# Edits to a minibinder against ribosomal protein uL24

The target is large ribosomal subunit protein uL24 from Myxococcota.

Target sequence: MMGQRLKKDDMVVVIAGRDKGAQGRVLKVMKDRERVLVEGINVVRRHTSPTPQNPEGGIIEKELPVHVSNVMIWDDSAETRTRVRYETDDEGQKTRVTVKGGKSLD

Starting binder sequence: GGEDEEEEDEDEQARSHAIAIYLIDSLASVAAKLAAEGTDPEVIAMVAKVLNDTEYFVALFEKFEEIVKEYASLSPEEKIARLAALVKEVAQ

A model of the two together, with the target as the first chain:
């Protein structure tokens, strides 16, 4: 939906896919691809063997982007997923407010 | 039917994870081969940077995802050259 604009540090919940129901903070918004990186969501894990340049090896864990349509803002006060709407503050700046809980996100 | 939509989302995630694993393995393979030949320490360092930083990795993953079928058909020498070029695009 065009009206939902995610920002870094928003709390979101996954509404589709294998991470459905999991919550996390937005790490980065990728507007040109309609995708978002969310902490702890869509994580790929791979064991790597030691190499001459990295003799310790290790486990690589990387969040992969999810499509913005697969997440919604989580309003922790209302304990629910929600859409957002815009309000204008006393200084004329638009702010995001959760529809279900009325919580200011900005 | 609504079951098909959830199954398709999980299939897309599984495909993305498989591509990401292939990318990780390909990066490790290129770095290991260059290290064994004693060549291109700059590329080896850039591979390490991409593997250690999620933002660089995701930028590379987005580009790799678009070309992965073509990449998989390349010869070993072509794979090294192609992946090194992509790594340079994102790590510079």
């Amino acid at each position: 939906m065009m009206g939902q604009r995610l920002k870094k540090d928003d709390m979101v919940v996954v509404i589709a896919g294998r991470d459905k129901g999991a919550q996390g903070r937005v790490l980065k918004v990728m507007k040109d691809r309609e995708r978002v990186l969310v902490e702890g969501i869509n994580v790929v894990r791979r064991h790597t063997s030691p190499t001459p340049q990295n003799p310790e090896g290790g486990i690589i864990e990387k969040e992969l982007p999810v499509h913005v349509s697969n997440v919604m803002i989580w309003d922790d006060s209302a304990e629910t997923r929600t859409r957002v709407r815009y309000e204008t503050d006393d200084e004329g700046q638009k702010t995001r407010v959760t529809v279900k809980g009325g919580k200011s996100l900005d | 039917g609504g079951e098909d939509e959830e199954e398709e989302d999980e299939d897309e995630q599984a495909r993305s994870h498989a591509i990401a694993i292939y990318l990780i393995d390909s990066l490790a393979s290129v770095a290991a081969k260059l290290a064994a030949e004693g060549t291109d320490p700059e590329v080896i360092a850039m591979v390490a940077k991409v593997l250690n930083d999620t933002e660089y990795f995701v930028a590379l993953f987005e580009k790799f995802e678009e070309i992965v079928k073509e990449y998989a058909s390349l010869s070993p020498e072509e794979k090294i050259a192609r992946l090194a070029a992509l790594v340079k695009e994102v790590a510079q």

All structures and binding effects described here, however plausible, are computed rather than measured.

## D9H+E65N

With D9H+E65N, predicted binding is essentially unchanged, and the starting design remains the incumbent. In binder helix 1, Asp9 only grazes the target, whereas His9 rests against target Gly17 and hydrogen-bonds to Asn70. In helix 3, Asn65 gives up the salt bridge to target Arg35, and binder Glu62 loses its own bridge to that arginine. The gains and losses may cancel, or each may be small.

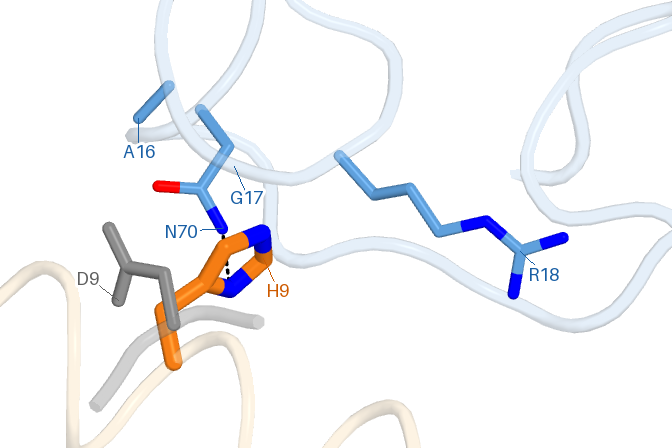
D9H beside target Ala16, Gly17, Arg18 and Asn70, with the old side chain gray, the new one orange and target residues blue. In every panel, a dashed line is a polar contact in that particular model; the text goes by what most predictions agree on, which may be fewer bonds.

## S16R+L51I

The S16R+L51I variant ranks about level with the incumbent and is not kept. Binder Ser16, in helix 1, scarcely reaches target Leu64. Arg16 hydrogen-bonds to the backbone of target Pro65 but also lies against Arg35, where repulsion between like charges could offset the new bond. In helix 2, Ile51 preserves both the leucine's contact with target Ile60 and its backbone hydrogen bond to Lys62.

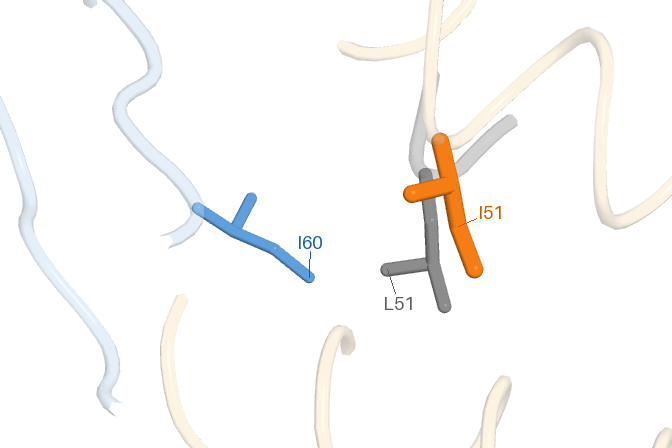
L51I next to target Ile60.

## A35L+F57Q

A35L+F57Q is predicted to bind far worse. In the incumbent, Ala35 of helix 1 meets target Pro52, and Phe57 of helix 3 lies along target Lys62. The variant cannot be placed reliably, so its contacts are unknown. An aromatic ring covers a lysine's hydrocarbon stem better than glutamine does, which offers one explanation, although the two edits are not separated.

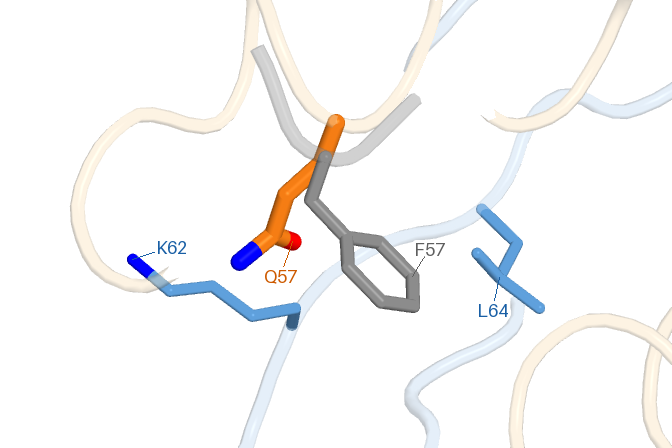
F57Q with target Lys62 and Leu64.

## Q13D+I21Q

Computed binding goes down sharply with Q13D+I21Q, both in helix 1. Binder Gln13 hydrogen-bonds to target Asp19, Asn42 and the backbone of Arg18; the shorter Asp13 still touches Arg18 but makes none of these bonds. Binder Gln21 keeps the isoleucine's contacts with target Val44 and Arg46 and adds a hydrogen bond to the Arg45 backbone. The cost could come from the lost polar network, from setting an amide against valine, or from both.

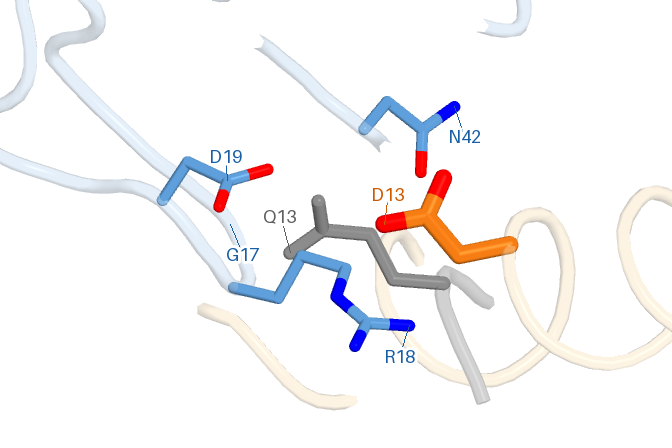
Q13D among target Gly17, Arg18, Asp19 and Asn42.

## D25W+N52Q

D25W+N52Q ranks worse than the incumbent. Asp25 of binder helix 1 forms a salt bridge with target Arg46, while Trp25 finds no lasting partner. In helix 2, Gln52 makes a backbone hydrogen bond to target Lys62, which Asn52 only brushes. That bond apparently does not make up for the missing charge pair.

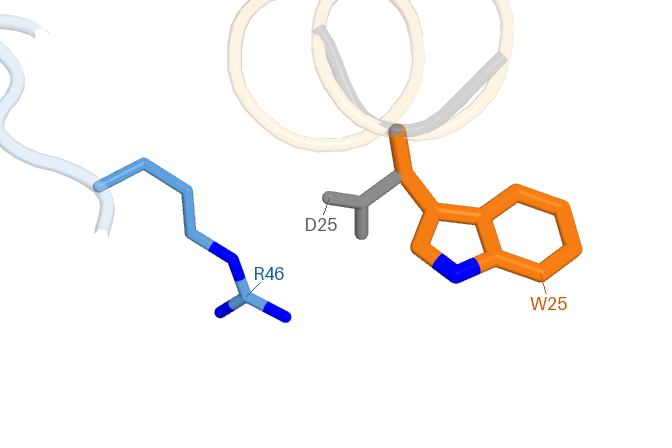
D25W beside target Arg46.

## A35E+T54R

A35E+T54R ranks better and becomes the incumbent. Thr54, in binder helix 3, has only marginal contact with target Lys62 and Glu63. The longer, positive Arg54 reaches target Leu27 and forms a salt bridge with Glu63. Binder Glu35 meets target Pro52 as alanine did, and binder His17 gains contact with target Leu64. The new contacts suggest arginine as the main contributor, though it is not tested alone.

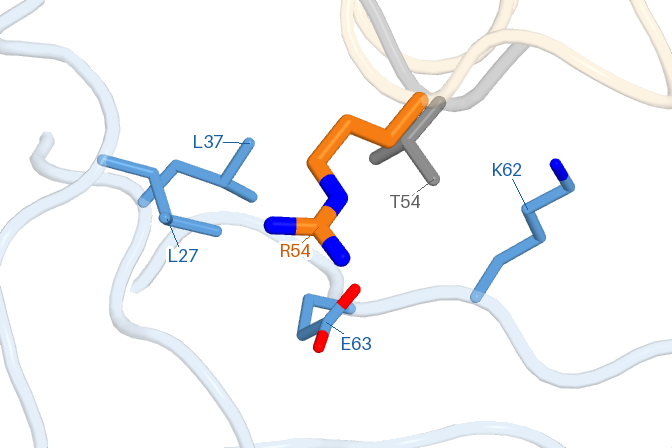
T54R with target Leu27, Leu37, Lys62 and Glu63.

## A20G+E62L

Predicted binding is reduced by A20G+E62L. Binder Ala20, in helix 1, fits its methyl group against target Val44 and Leu64; glycine leaves only a trace of the Leu64 contact and generally destabilizes helices. In helix 3, Leu62 lies against target Met30, Arg33 and Pro65 but cannot reproduce the glutamate's salt bridges to Arg33 and Arg35. Either loss could matter, and a new bridge from binder Glu55 to target Lys28 does not rescue the variant.

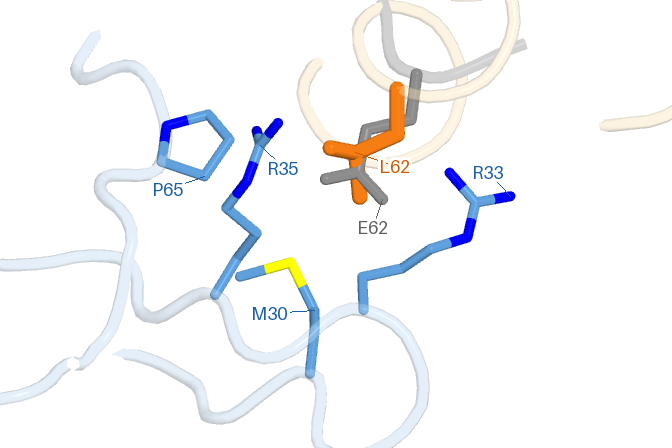
E62L among target Met30, Arg33, Arg35 and Pro65.

## D9E+E35L

D9E+E35L leaves computed binding about where it was, and the incumbent stays. One methylene longer than aspartate, binder Glu9 reaches target Ala16 and Gly17 and hydrogen-bonds to Asn70. Binder Leu35 leaves target Pro52 and only skims Gln53. The bridge from binder Arg54 to target Glu63 also disappears, so it may be dispensable or compensated here. Tolerance of Leu35 points toward F57Q as the likelier liability in A35L+F57Q.

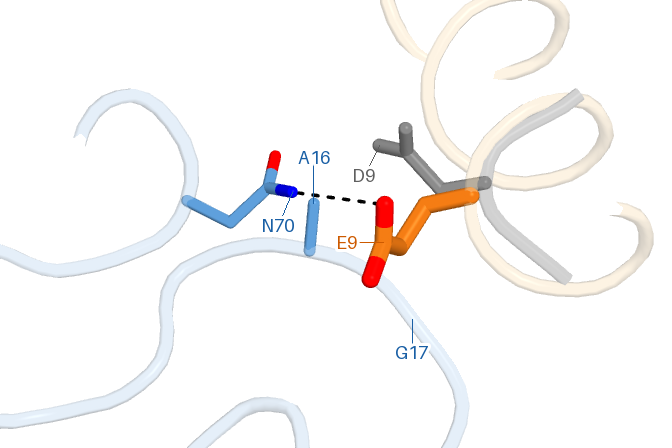
D9E near target Ala16, Gly17 and Asn70.

## E10D+R54H

E10D+R54H is computed to be strongly unfavorable. Glu10 of binder helix 1 lies against target Gly17 and Arg18, whereas Asp10 hardly reaches Gly17. Binder His54 loses both target Leu27 and the bridge to Glu63, retaining faint contact with Leu37 and Lys62. Both edits shorten a side chain, and histidine is mostly uncharged, so lost reach and charge are plausible causes.

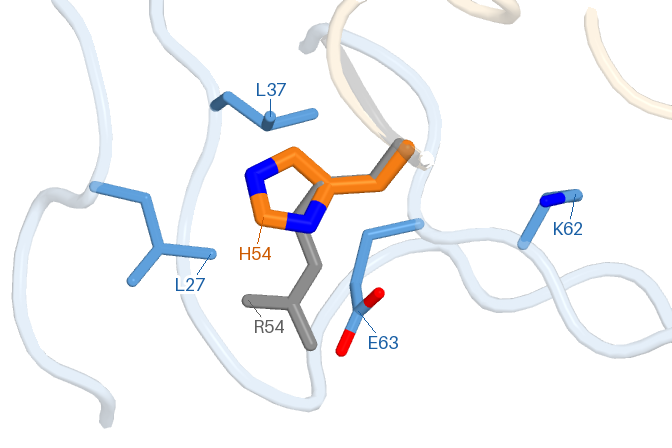
R54H with target Leu27, Leu37, Lys62 and Glu63.

## D9A+E66D

Predicted binding is improved by D9A+E66D, and both edits pass into the new incumbent. Binder Ala9 settles against target Ala16, which aspartate only grazed. In helix 3, Asp66 maintains the salt bridge to target Arg33. Alanine favors helices and may suit this small nonpolar contact, but His9 and Glu9 also gained contacts without a net benefit in their variants. The contacts therefore explain the result only in part.

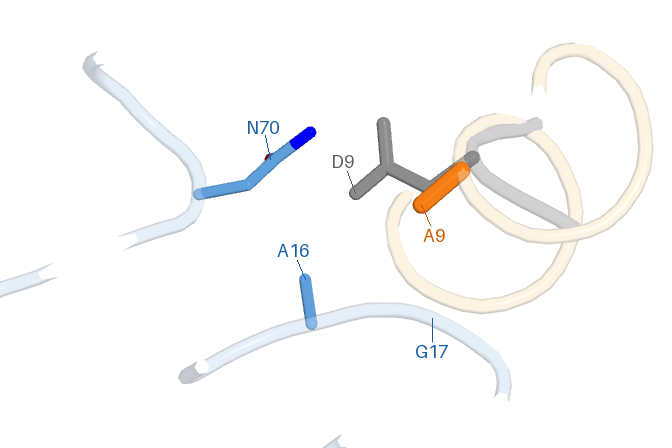
D9A near target Ala16, Gly17 and Asn70.

## A31L+R54L

The A31L+R54L variant ranks far worse. No dependable binding geometry emerges for it. Leucine at binder position 54 cannot pair with target Glu63 as arginine does, and it may fall short of Leu27. This fits the result for the variant carrying His54, although added bulk at Ala31, a helix 1 residue at the edge of target Gln53, could also contribute.

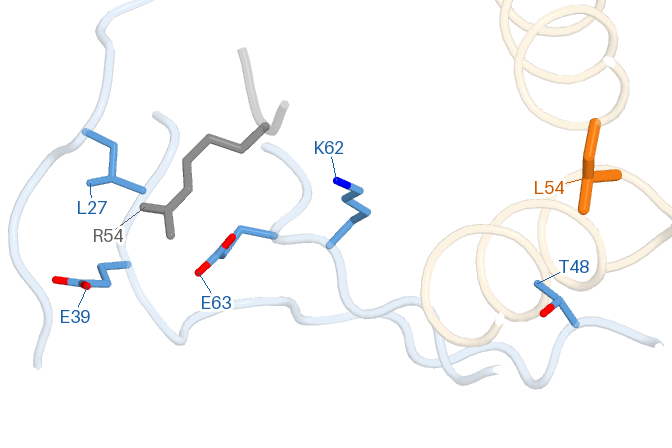
R54L laid onto the incumbent's pose, with target Leu27, Glu39, Thr48, Lys62 and Glu63.

## Q13H+L51E

With Q13H+L51E, computed binding goes down steeply. The variant's position on the target is uncertain, so only the old contacts offer guidance. A rigid histidine ring may not reproduce the hydrogen bonds of binder Gln13 to target Arg18, Asp19 and Asn42. Binder Leu51 bonds to target Lys62 through its backbone, which glutamate could also do, but a charge may disturb the local packing that supports this bond.

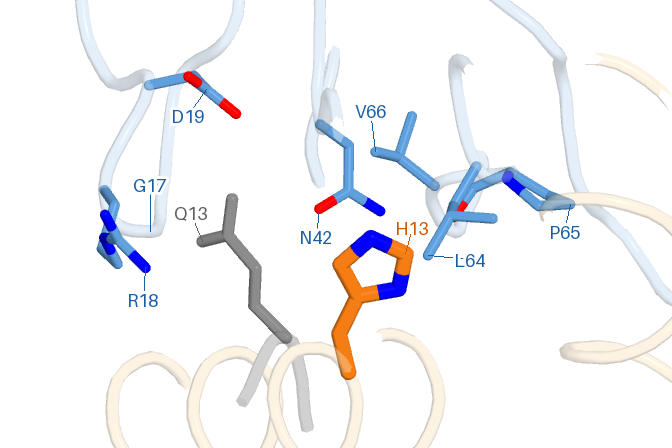
Q13H superimposed on the incumbent's pose, with target residues including Arg18, Asp19 and Asn42.

## E6Y+E62I

E6Y+E62I is predicted to bind about as well as the incumbent and is not adopted. In helix 1, Tyr6 replaces a salt bridge to target Lys20 and a bond to the Gly17 backbone with a hydrogen bond to Lys20 and packing against Ala16 and Lys20. Binder Ile62 keeps contact with target Met30 but loses the bridges to Arg33 and Arg35. Those bridges thus seem replaceable, which casts suspicion on the glycine in A20G+E62L.

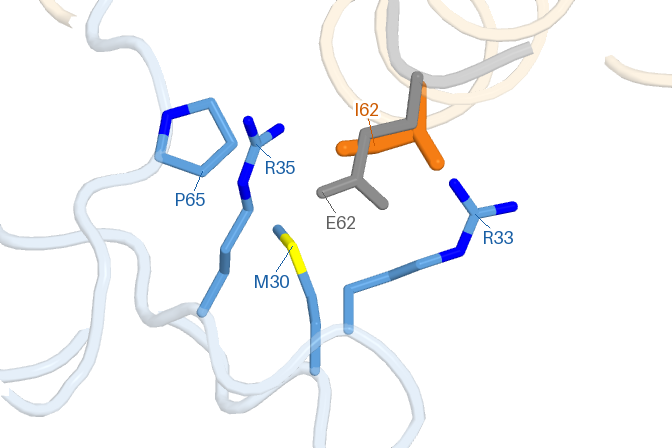
E62I among target Met30, Arg33, Arg35 and Pro65.

## E10K+Q13D

E10K+Q13D is computed to be roughly neutral, leaving the incumbent in place. Binder Lys10 retains contact with target Gly17 but not Arg18. Binder Asp13 loses the hydrogen bonds to target Asp19 and Asn42, yet this time keeps the one to the Arg18 backbone, and binder His17 gains a bond to that arginine. Aspartate is tolerated here, so the drop with Q13D+I21Q may reflect Gln21 or the different surrounding sequence.

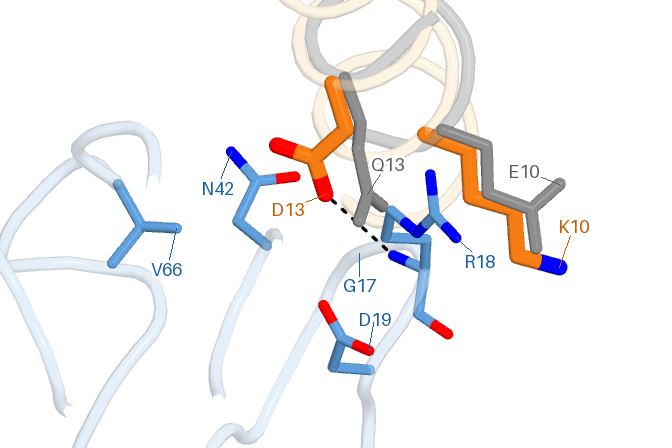
E10K+Q13D with target Gly17, Arg18, Asp19, Asn42 and Val66.

## L51Q+F57I

Predicted binding is greatly reduced by L51Q+F57I. The modelled complex is too uncertain to assign contacts. In the incumbent, both positions engage target Lys62, Leu51 through its backbone and Phe57 by packing. Every variant so far with a polar residue at 51 or without the ring at 57 fares badly, suggesting that this region needs its hydrophobic groups, though neither effect is isolated.

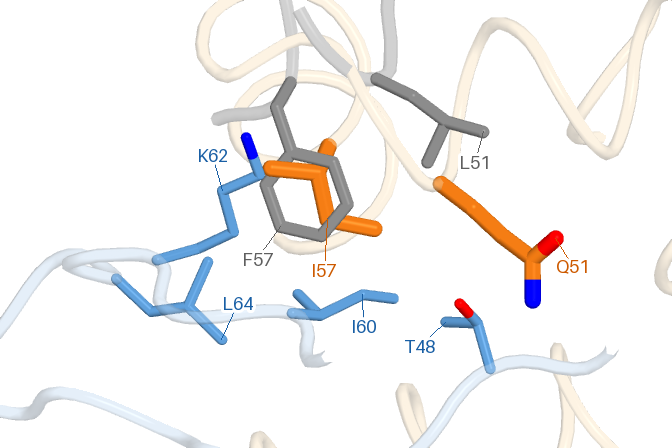
L51Q+F57I with target Thr48, Ile60, Lys62 and Leu64.

## E55R+F61Y

The helix 3 edits E55R+F61Y rank on a par with the incumbent and are not carried forward. Binder Glu55 rests against target Lys28, while Arg55 largely withdraws, as might be expected of like charges. Binder Tyr61 covers target Leu64 and Pro65 just as phenylalanine does, so the added hydroxyl appears to be accommodated.

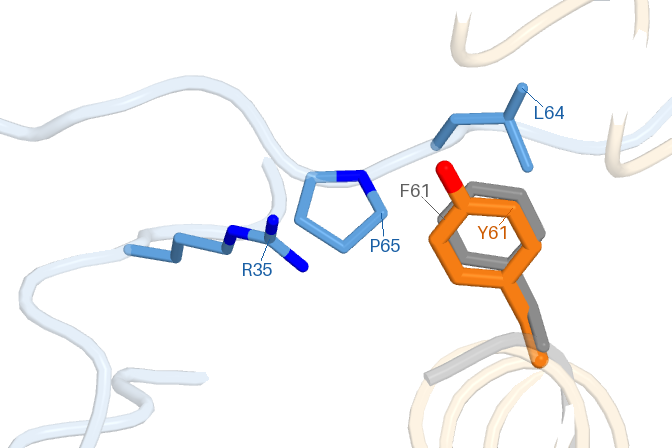
F61Y beside target Arg35, Leu64 and Pro65.

## E6V+A20P

E6V+A20P is predicted to bind much worse. Binder Val6 loses the glutamate's bonds to target Gly17 and Lys20. Binder Pro20 still touches target Leu64, but proline lacks the amide hydrogen needed within a helix. Distortion of helix 1 could explain why binder Ala9 also leaves target Ala16, and why binder Gln13 loses its hydrogen bonds to target Asp19 and Asn42.

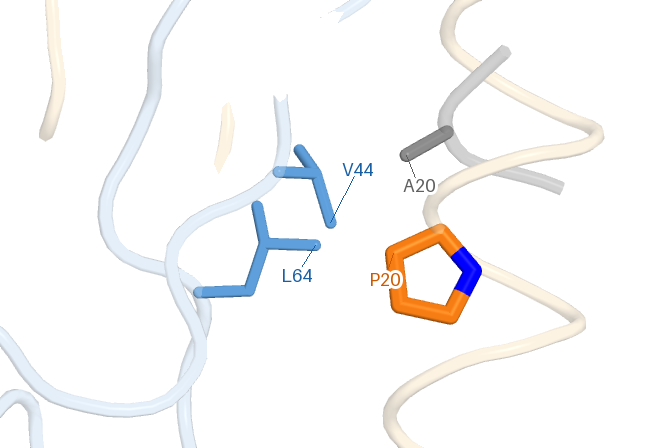
A20P next to target Val44 and Leu64.

## E6L+V58T

Computed binding holds about steady with E6L+V58T, and the incumbent is retained. Binder Leu6 forfeits the bonds to target Gly17 and Lys20 without evident cost, supporting proline as the main problem in E6V+A20P. In helix 3, Thr58 resembles valine in shape and stays against target Pro65. It loses target Leu37, which binder Arg54 now contacts, perhaps in compensation.

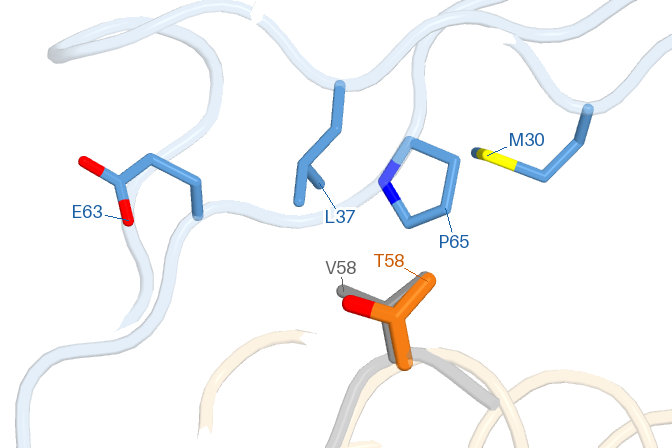
V58T with target Met30, Leu37, Glu63 and Pro65.

## D9A+A35E+T54R+E66D

The best design overall combines A35E+T54R with D9A+E66D. It ranks far better than the start, and its interface is predicted with confidence.

Final binder sequence: GGEDEEEEAEDEQARSHAIAIYLIDSLASVAAKLEAEGTDPEVIAMVAKVLNDREYFVALFEKFEDIVKEYASLSPEEKIARLAALVKEVAQ

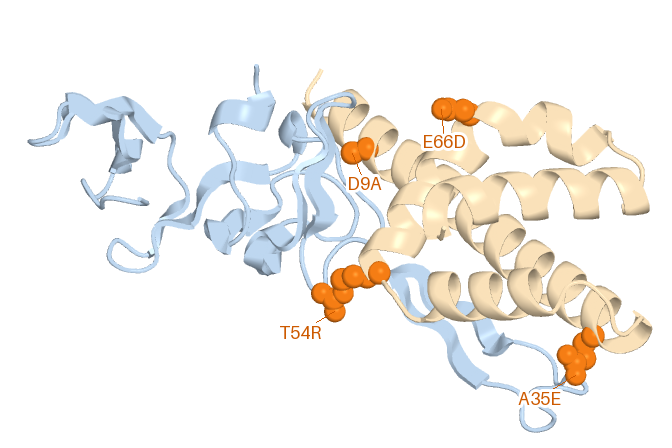
The final complex, with the target pale blue, the binder pale orange and side chains that differ from the start as orange spheres.

Because the edits come in pairs, preferences at single positions are inferences. Along binder helix 1, the predictions favor alanine at 9 and 20, against target Ala16 and Leu64, and a long side chain at 10. They also favor hydrogen-bonding residues at 13 and 17 facing target Arg18, Asp19 and Asn42, a hydrophobic residue at 21 over target Val44, and an acid at 25 opposite target Arg46.

In binder helices 2 and 3, the predictions favor leucine or isoleucine at 51 and phenylalanine at 57 around target Lys62, with arginine at 54 reaching target Leu27 and Glu63. A small branched residue at 58 and an aromatic ring at 61 suit the surface around target Pro65, while aspartate at 66 pairs with target Arg33.

The salt bridges from binder positions 6, 62 and 65 appear replaceable, and position 35 accepts varied chemistry. The predictions argue against glycine or proline at 20, polar residues at 21 or 51, shorter side chains at 10 or 54, and removal of the acid at 25 or the ring at 57.